# Reading a nanobody interface on a Flavobacterium HPt protein

The target is an HPt domain-containing protein from Flavobacterium, and the sequence used here may be just one domain of it. The binding site is mostly helical, a hydrophobic patch bordered by charged side chains.

Target sequence: MAVEQPNLDYVHRLSDGDSLLEKRLIAVMISEFESDYKDYKMAVADKDYKKIITFVHRLKHKIGFLGMEYSYQIAHKYEEELHKNEGRLAPEFEHIMTQISDFINTLEER

The starting binder is a 124-residue nanobody (VHH): EVQVVESGGGLVQPGGSLRLSCAASGFTSGSRVHLTAWYRQAPGNQHERVAIIDRGGSTDYRDSVKGRFTISRDNAKNTGYLQMNSLKSEDTAVYYCATWAYDEDIGLIIPKYWGQGTQVTVSS

Every structure and binding outcome here is computed; none is measured. Numbering runs sequentially along each chain, with no antibody scheme, and all substitutions are in the binder.

At the start, the binder's CDR3 covers the hydrophobic patch with Trp100, Leu108 and Ile109, and hydrogen-bonds to target Glu32, Arg58 and Lys62. CDR2 meets target Leu20 and Arg24, while framework Arg49 pairs with target Asp18. Each mutant is built on, and compared with, the best design so far: the incumbent.

## 1. p.Leu35Thr

Leu35, in CDR1, only grazes target Leu21, Arg24 and Leu25. In the prediction, the p.Leu35Thr mutant looks like a better binder than the starting design, and it becomes the incumbent.

Thr35 keeps just a faint contact with target Leu21. Elsewhere, binder Lys112 gains a salt bridge to target Asp16, and binder Asp60 loses one to target Arg24. The smaller side chain may let the loops settle differently, but its own contacts do not explain the gain.

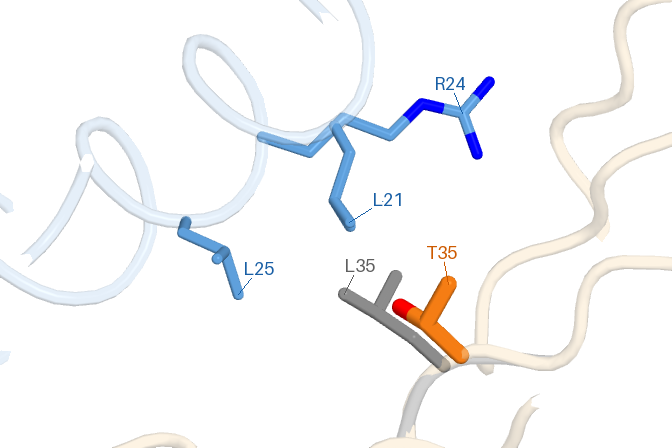
The p.Leu35Thr substitution, with the old side chain in gray, the new one in orange, and target Leu21, Arg24 and Leu25 in blue. Each close-up shows one of several predicted models, with close polar atoms joined by dashes; the text counts only contacts that most of the models share.

## 2. p.Ile106Val

Ile106, in CDR3, rests against target His61 and makes a backbone hydrogen bond to target Lys62. Predicted binding after p.Ile106Val is worse than the incumbent's, so isoleucine stays.

Valine preserves both interactions. Being one carbon smaller, it probably covers the histidine less fully.

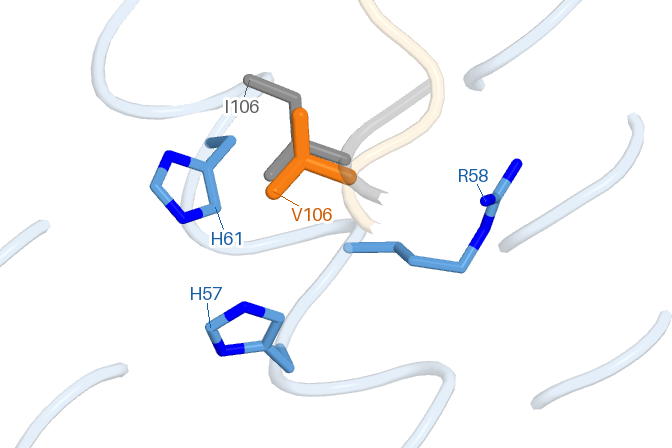
Position 106 in p.Ile106Val, beside target His57, Arg58 and His61.

## 3. p.Tyr102Trp/p.Leu108Val

In CDR3, Tyr102 lies against target Val28 and Glu32 and hydrogen-bonds to the latter, while Leu108 nestles among target Met29, His61, Lys62 and Phe65. Modeling suggests that this pair greatly loosens binding, and it is dropped.

No reliable pose emerges. Tryptophan lacks tyrosine's hydroxyl and valine has less reach than leucine, so either could be responsible.

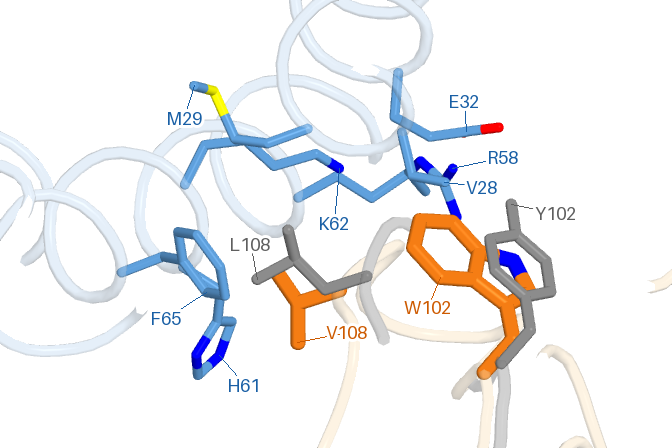
The p.Tyr102Trp/p.Leu108Val pair among target Val28, Met29, Glu32, His61, Lys62 and Phe65.

## 4. p.Lys112Arg

Lys112, in CDR3, forms a salt bridge with target Asp16. The p.Lys112Arg mutant is predicted to bind neither better nor worse than the incumbent, which keeps its lysine.

Arginine merely brushes target Leu14 and Asp16. Since the bridge disappears at no evident cost, it probably contributes little.

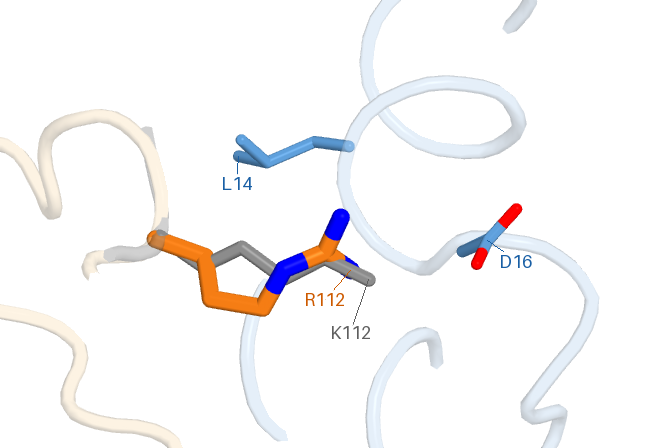
The p.Lys112Arg substitution near target Leu14 and Asp16.

## 5. p.Asp105Trp/p.Ile106Asp

Asp105, in CDR3, skims target His57 and Arg58, and its neighbor Ile106 engages target His61 and Lys62. Computed binding after these substitutions is far worse than the incumbent's, and neither is kept.

Trp105 makes a backbone hydrogen bond to target Arg58, which Asp106 hardly reaches. Binder Leu108 also loses its packing against target Met29 and Lys62, as does binder Ile109 against target Leu25. Extra bulk, a charge in a nonpolar position, or both seem to unseat the loop.

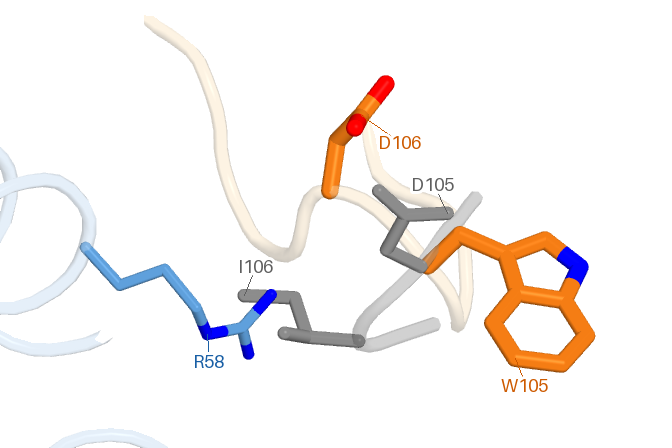
The p.Asp105Trp/p.Ile106Asp pair near target Arg58, with the old binder laid onto the new pose.

## 6. p.Asp60Glu/p.Gly107Lys

Asp60, in CDR2, leans on target Leu20, and Gly107, in CDR3, makes a backbone hydrogen bond to target Lys62. The modeled complex suggests that the pair loosens binding, so the incumbent stands.

Both contacts survive. Lys107 also presses against target Glu32 and Arg58, placing its positive charge near the arginine's, and binder Glu104 loses its backbone hydrogen bond to that arginine. Crowding or repulsion is plausible, though Glu60 may share the blame.

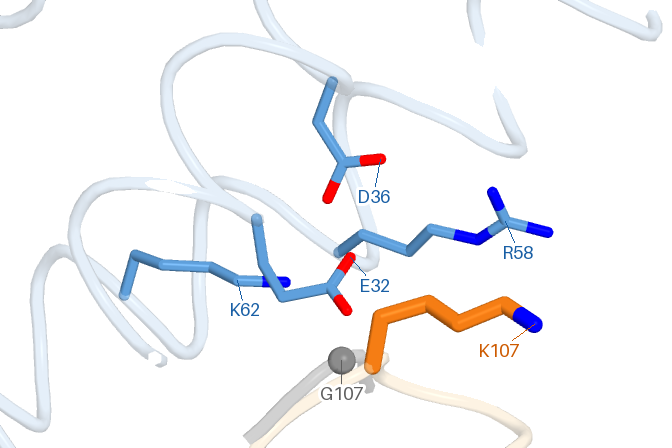
The p.Gly107Lys substitution among target Glu32, Asp36, Arg58 and Lys62.

## 7. p.Gly107Gln

Here Gly107, with its backbone bond to target Lys62, changes alone. In the prediction, p.Gly107Gln looks like a far worse binder than the incumbent and is discarded.

There is no trustworthy pose to inspect. Glutamine is neutral, so charge repulsion cannot be the general problem here. More likely, space is tight or the loop needs backbone angles that favor glycine.

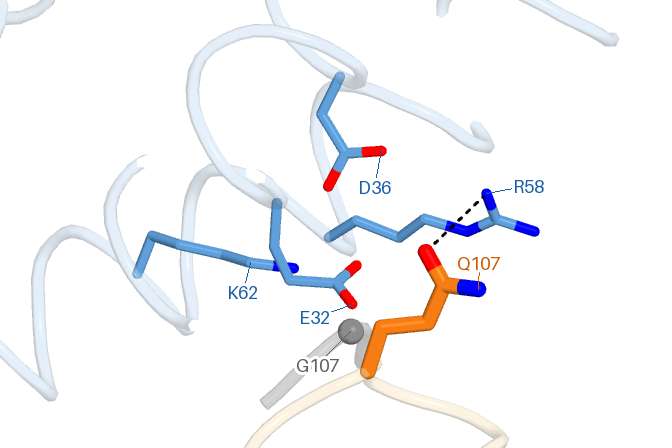
The p.Gly107Gln substitution with target Glu32, Asp36, Arg58 and Lys62.

## 8. p.Ile106Ser/p.Gly107His

Both original CDR3 residues bond to target Lys62 through the backbone, and Ile106 also covers target His61. Expected binding after the double substitution is far worse than the incumbent's, so both originals remain.

The binder cannot be placed with confidence. Less nonpolar surface at 106 and more bulk at 107 both echo the single mutants, but their effects cannot be separated.

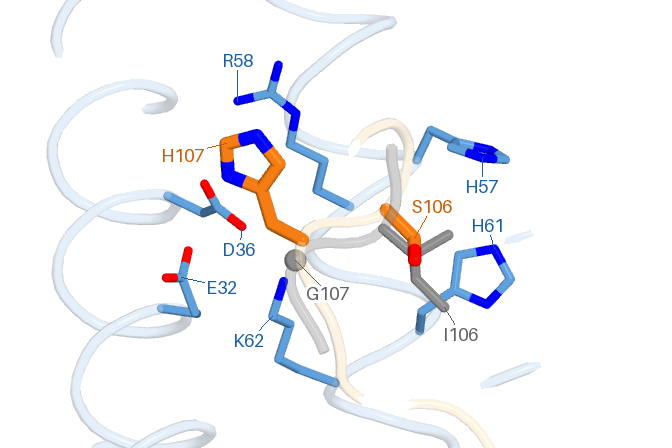
The p.Ile106Ser/p.Gly107His pair facing target Glu32, Arg58, His61 and Lys62.

## 9. p.Ile106Trp/p.Lys112His

Ile106 contacts target His61 and Lys62, while Lys112 pairs with target Asp16. Modeling suggests that replacing both greatly weakens binding, and the pair is rejected.

The pose is too uncertain to offer an explanation. Since position 112 tolerates losing its bridge in mutant 4, an oversized Trp106 is a reasonable suspect, although neither substitution is tested alone.

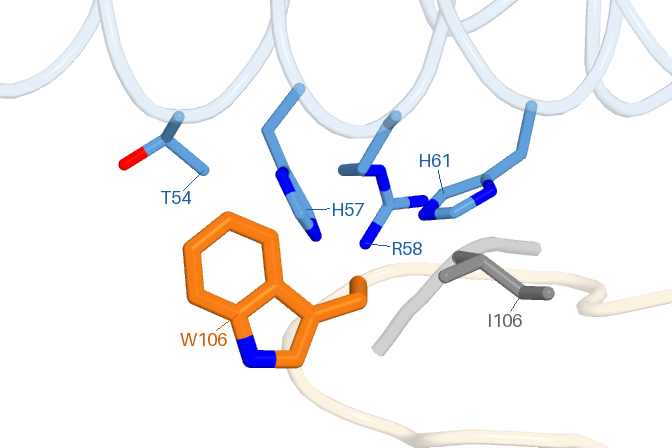
The p.Ile106Trp substitution beside target Thr54, His57, Arg58 and His61.

## 10. p.Gly30Asn/p.His34Asp

In CDR1, Gly30 has no consistent target contact, and His34 now only grazes target Val28. In the prediction, this mutant looks like a far better binder than the incumbent, and both substitutions carry forward alongside Thr35.

Asp34 forms a salt bridge with target Arg24, while Asn30 finds no lasting partner. Binder Asp54 trades its own bridge to that arginine for packing, and binder Ser58 loses its backbone hydrogen bond to it. Binder Ile52 settles against target Leu20, and binder Arg49 loses packing against target Asp18 while keeping their salt bridge.

Asp34 may offer the arginine a better-placed negative charge. That remains an inference, because Asn30 could also help by shaping CDR1.

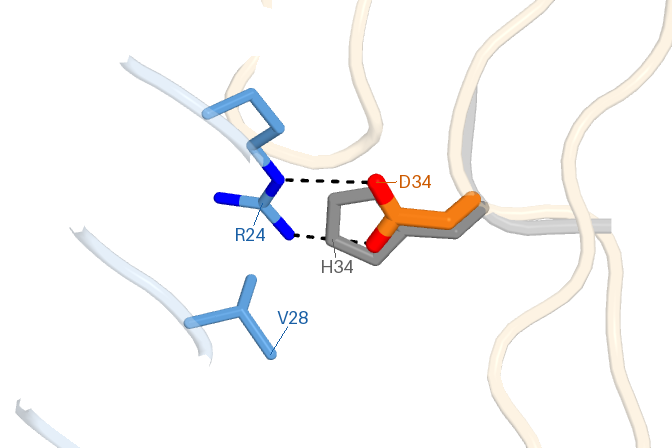
The p.His34Asp substitution with target Arg24 and Val28.

## 11. p.Asp60His

In the new incumbent, CDR2's Asp60 makes only glancing contact with target Leu20. Predicted binding after p.Asp60His is far worse than the incumbent's, so aspartate stays.

His60 sits against target Leu20, but binder Ile52 no longer does. Histidine may displace a better hydrophobic partner, and the lost negative charge could matter too.

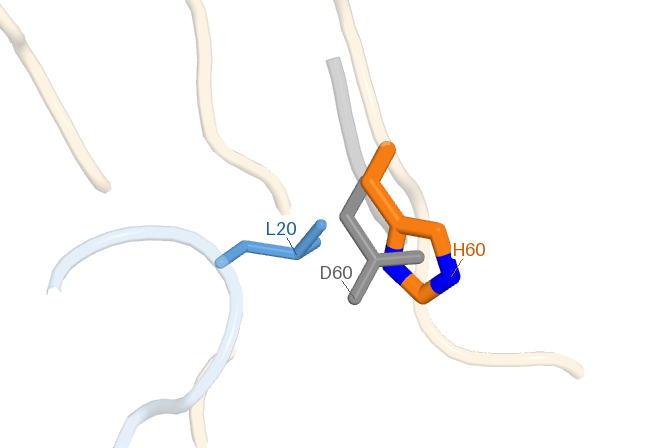
The p.Asp60His substitution next to target Leu20.

## 12. p.Lys112Arg

This substitution returns on a background where Lys112 has no stable target partner. The modeled complex suggests that p.Lys112Arg leaves binding essentially unchanged, and it is not adopted.

Arg112 just reaches target Leu14. Similar results on two backgrounds imply that either basic residue suits this peripheral position.

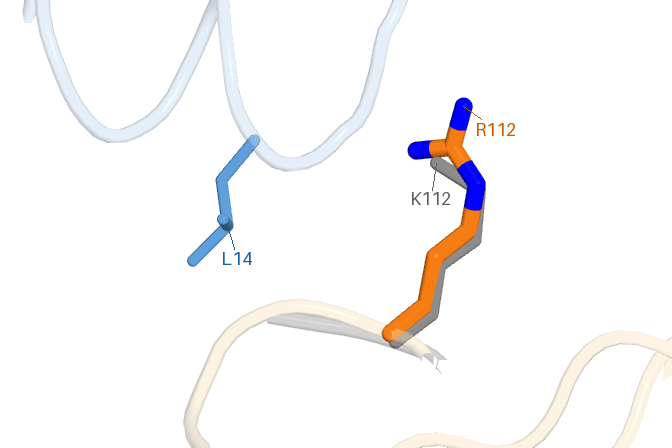
The p.Lys112Arg substitution alongside target Leu14.

## 13. p.Asp60His/p.Lys112Arg

Asp60 lightly touches target Leu20, and Lys112 has no regular contact. The combined mutant is predicted to be a worse binder than the incumbent and is set aside.

His60 again takes over from binder Ile52 on target Leu20, a likely source of the loss, while Arg112 brushes target Leu14. The penalty is milder than with His60 alone, a difference the contacts do not explain.

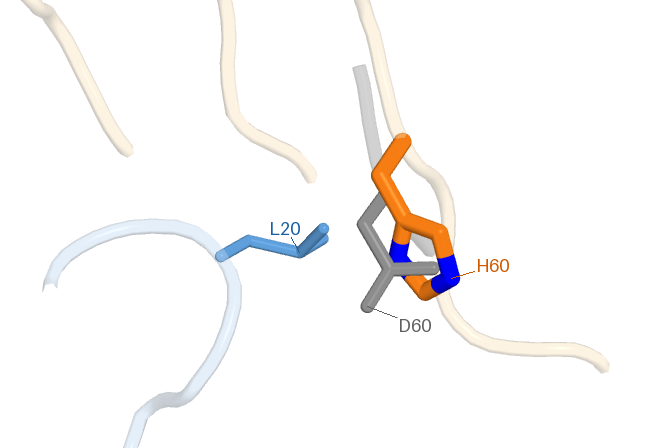
The p.Asp60His substitution in this double mutant, with target Leu20.

## 14. p.Gly107Glu/p.Pro111Phe

Gly107 bonds to target Lys62 through its backbone, and Pro111, also in CDR3, rests on target Leu14. Computed binding after this pair is far worse than the incumbent's, and neither carries forward.

Glu107 keeps the backbone bond, lies against target Glu32 and Arg58, and forms a salt bridge with the arginine. However, its charge sits close to the acidic target Glu32 and Asp36. Binder Tyr102 loses packing against target Glu32, and binder Glu104 loses its backbone bond to target Arg58.

Phe111 scarcely meets target Leu14, although binder Trp100 now packs against that leucine and hydrogen-bonds to its backbone, and binder Asp60 closes on target Leu20. Crowding and repulsion at 107, or the loss of proline's rigidity, may outweigh these added contacts.

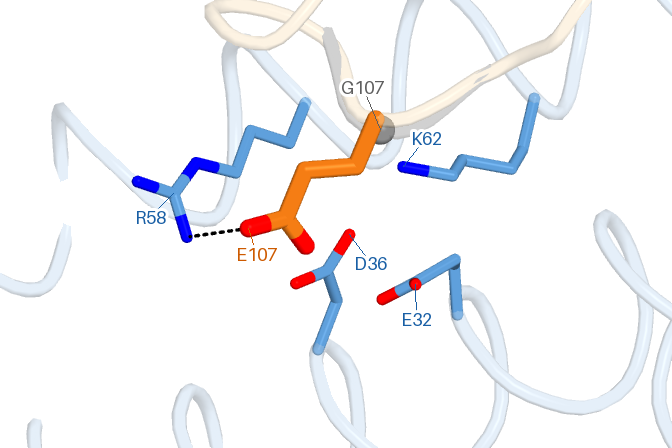
The p.Gly107Glu substitution among target Glu32, Asp36, Arg58 and Lys62.

## 15. p.Ser58Trp/p.Gly107Glu

Binder Ser58, in CDR2, skims target Leu20, while Gly107 holds its backbone bond to target Lys62. The modeled complex suggests that the pair greatly loosens binding, so the incumbent remains.

The nanobody adopts a different pose, with Trp58 against target Phe55 and Glu107 faintly touching target Tyr72. The original arrangement probably cannot accommodate the two larger side chains together.

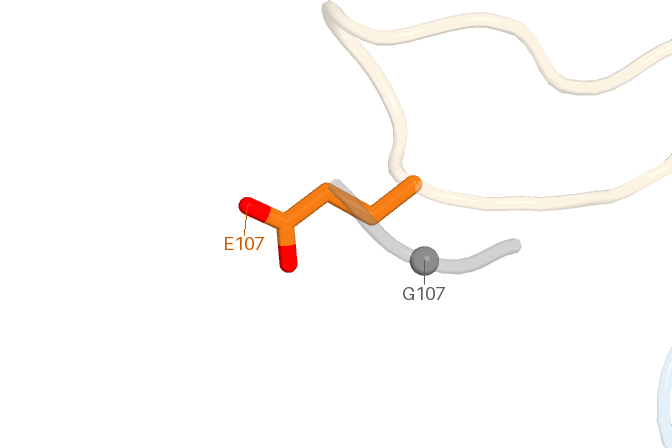
The p.Gly107Glu substitution, with the old binder laid onto the new pose and no target residue close enough to draw.

## 16. p.Leu108Phe

Leu108 occupies the space among target Met29, His61, Lys62 and Phe65. In the prediction, p.Leu108Phe looks like a far worse binder than the incumbent, so leucine stays.

Phe108 retains packing only with target Phe65, and binder Pro111 loses its hold on target Leu14. Both side chains are hydrophobic, so the likely problem is shape: a broad, rigid ring fits poorly where branched leucine sits.

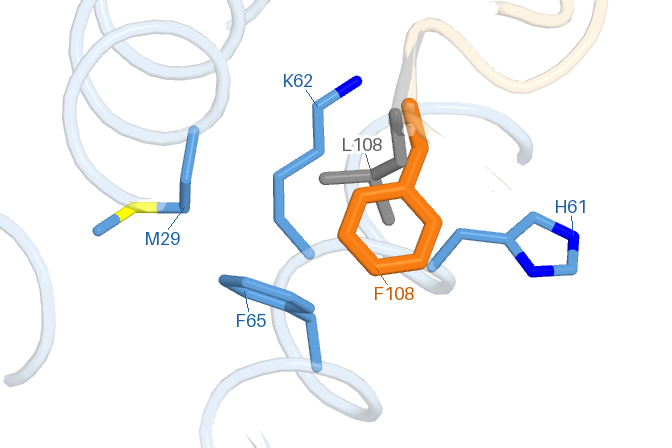
The p.Leu108Phe substitution surrounded by target Met29, His61, Lys62 and Phe65.

## The resulting design

The overall best is mutant 10, carrying p.Gly30Asn/p.His34Asp/p.Leu35Thr. It is predicted to bind far better than the start, with a confidently modeled interface.

Final sequence: EVQVVESGGGLVQPGGSLRLSCAASGFTSNSRVDTTAWYRQAPGNQHERVAIIDRGGSTDYRDSVKGRFTISRDNAKNTGYLQMNSLKSEDTAVYYCATWAYDEDIGLIIPKYWGQGTQVTVSS

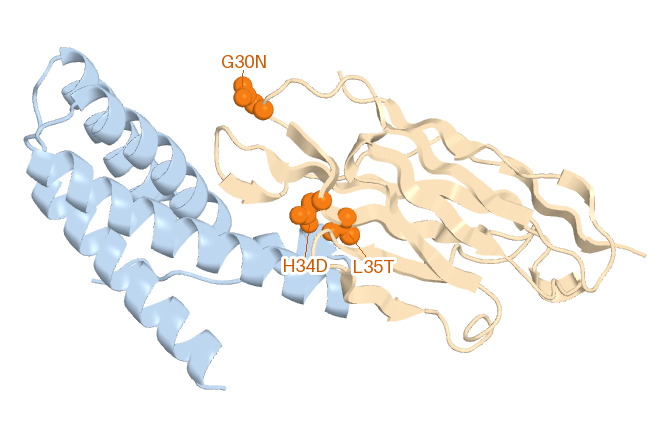
The whole final complex, with the target in pale blue, the binder in pale orange, and the p.Gly30Asn/p.His34Asp/p.Leu35Thr side chains as orange spheres.

## What this target wants from a binder

The predictions favor a closely fitted CDR3. That means leucine at 108 among target Met29, His61, Lys62 and Phe65, isoleucine at 106 against target His61, and glycine at 107, with the last two bonding to target Lys62 through the backbone. Each position suffers from a single substitution, and every combination involving them also fares worse.

Around this core, binder Trp100 covers target Leu21, Ile109 meets target Leu25 and Val28, Tyr102 engages target Val28 and Glu32, Glu104 makes a backbone bond to target Arg58, and Pro111 rests on target Leu14. These roles come from the modeled contacts, since none of these residues is changed alone.

The predicted gains come from CDR1: threonine at 35, and an aspartate at 34 facing target Arg24, introduced together with Asn30. Nearby, the models favor keeping binder Ile52 on target Leu20, binder Arg49 paired with target Asp18, and aspartate at 60. Position 112 accepts lysine or arginine.

The predictions argue against adding a side chain at 107, resizing 106 or 108, or placing histidine at 60. On this surface, a new contact tends not to pay when it disturbs those already in place.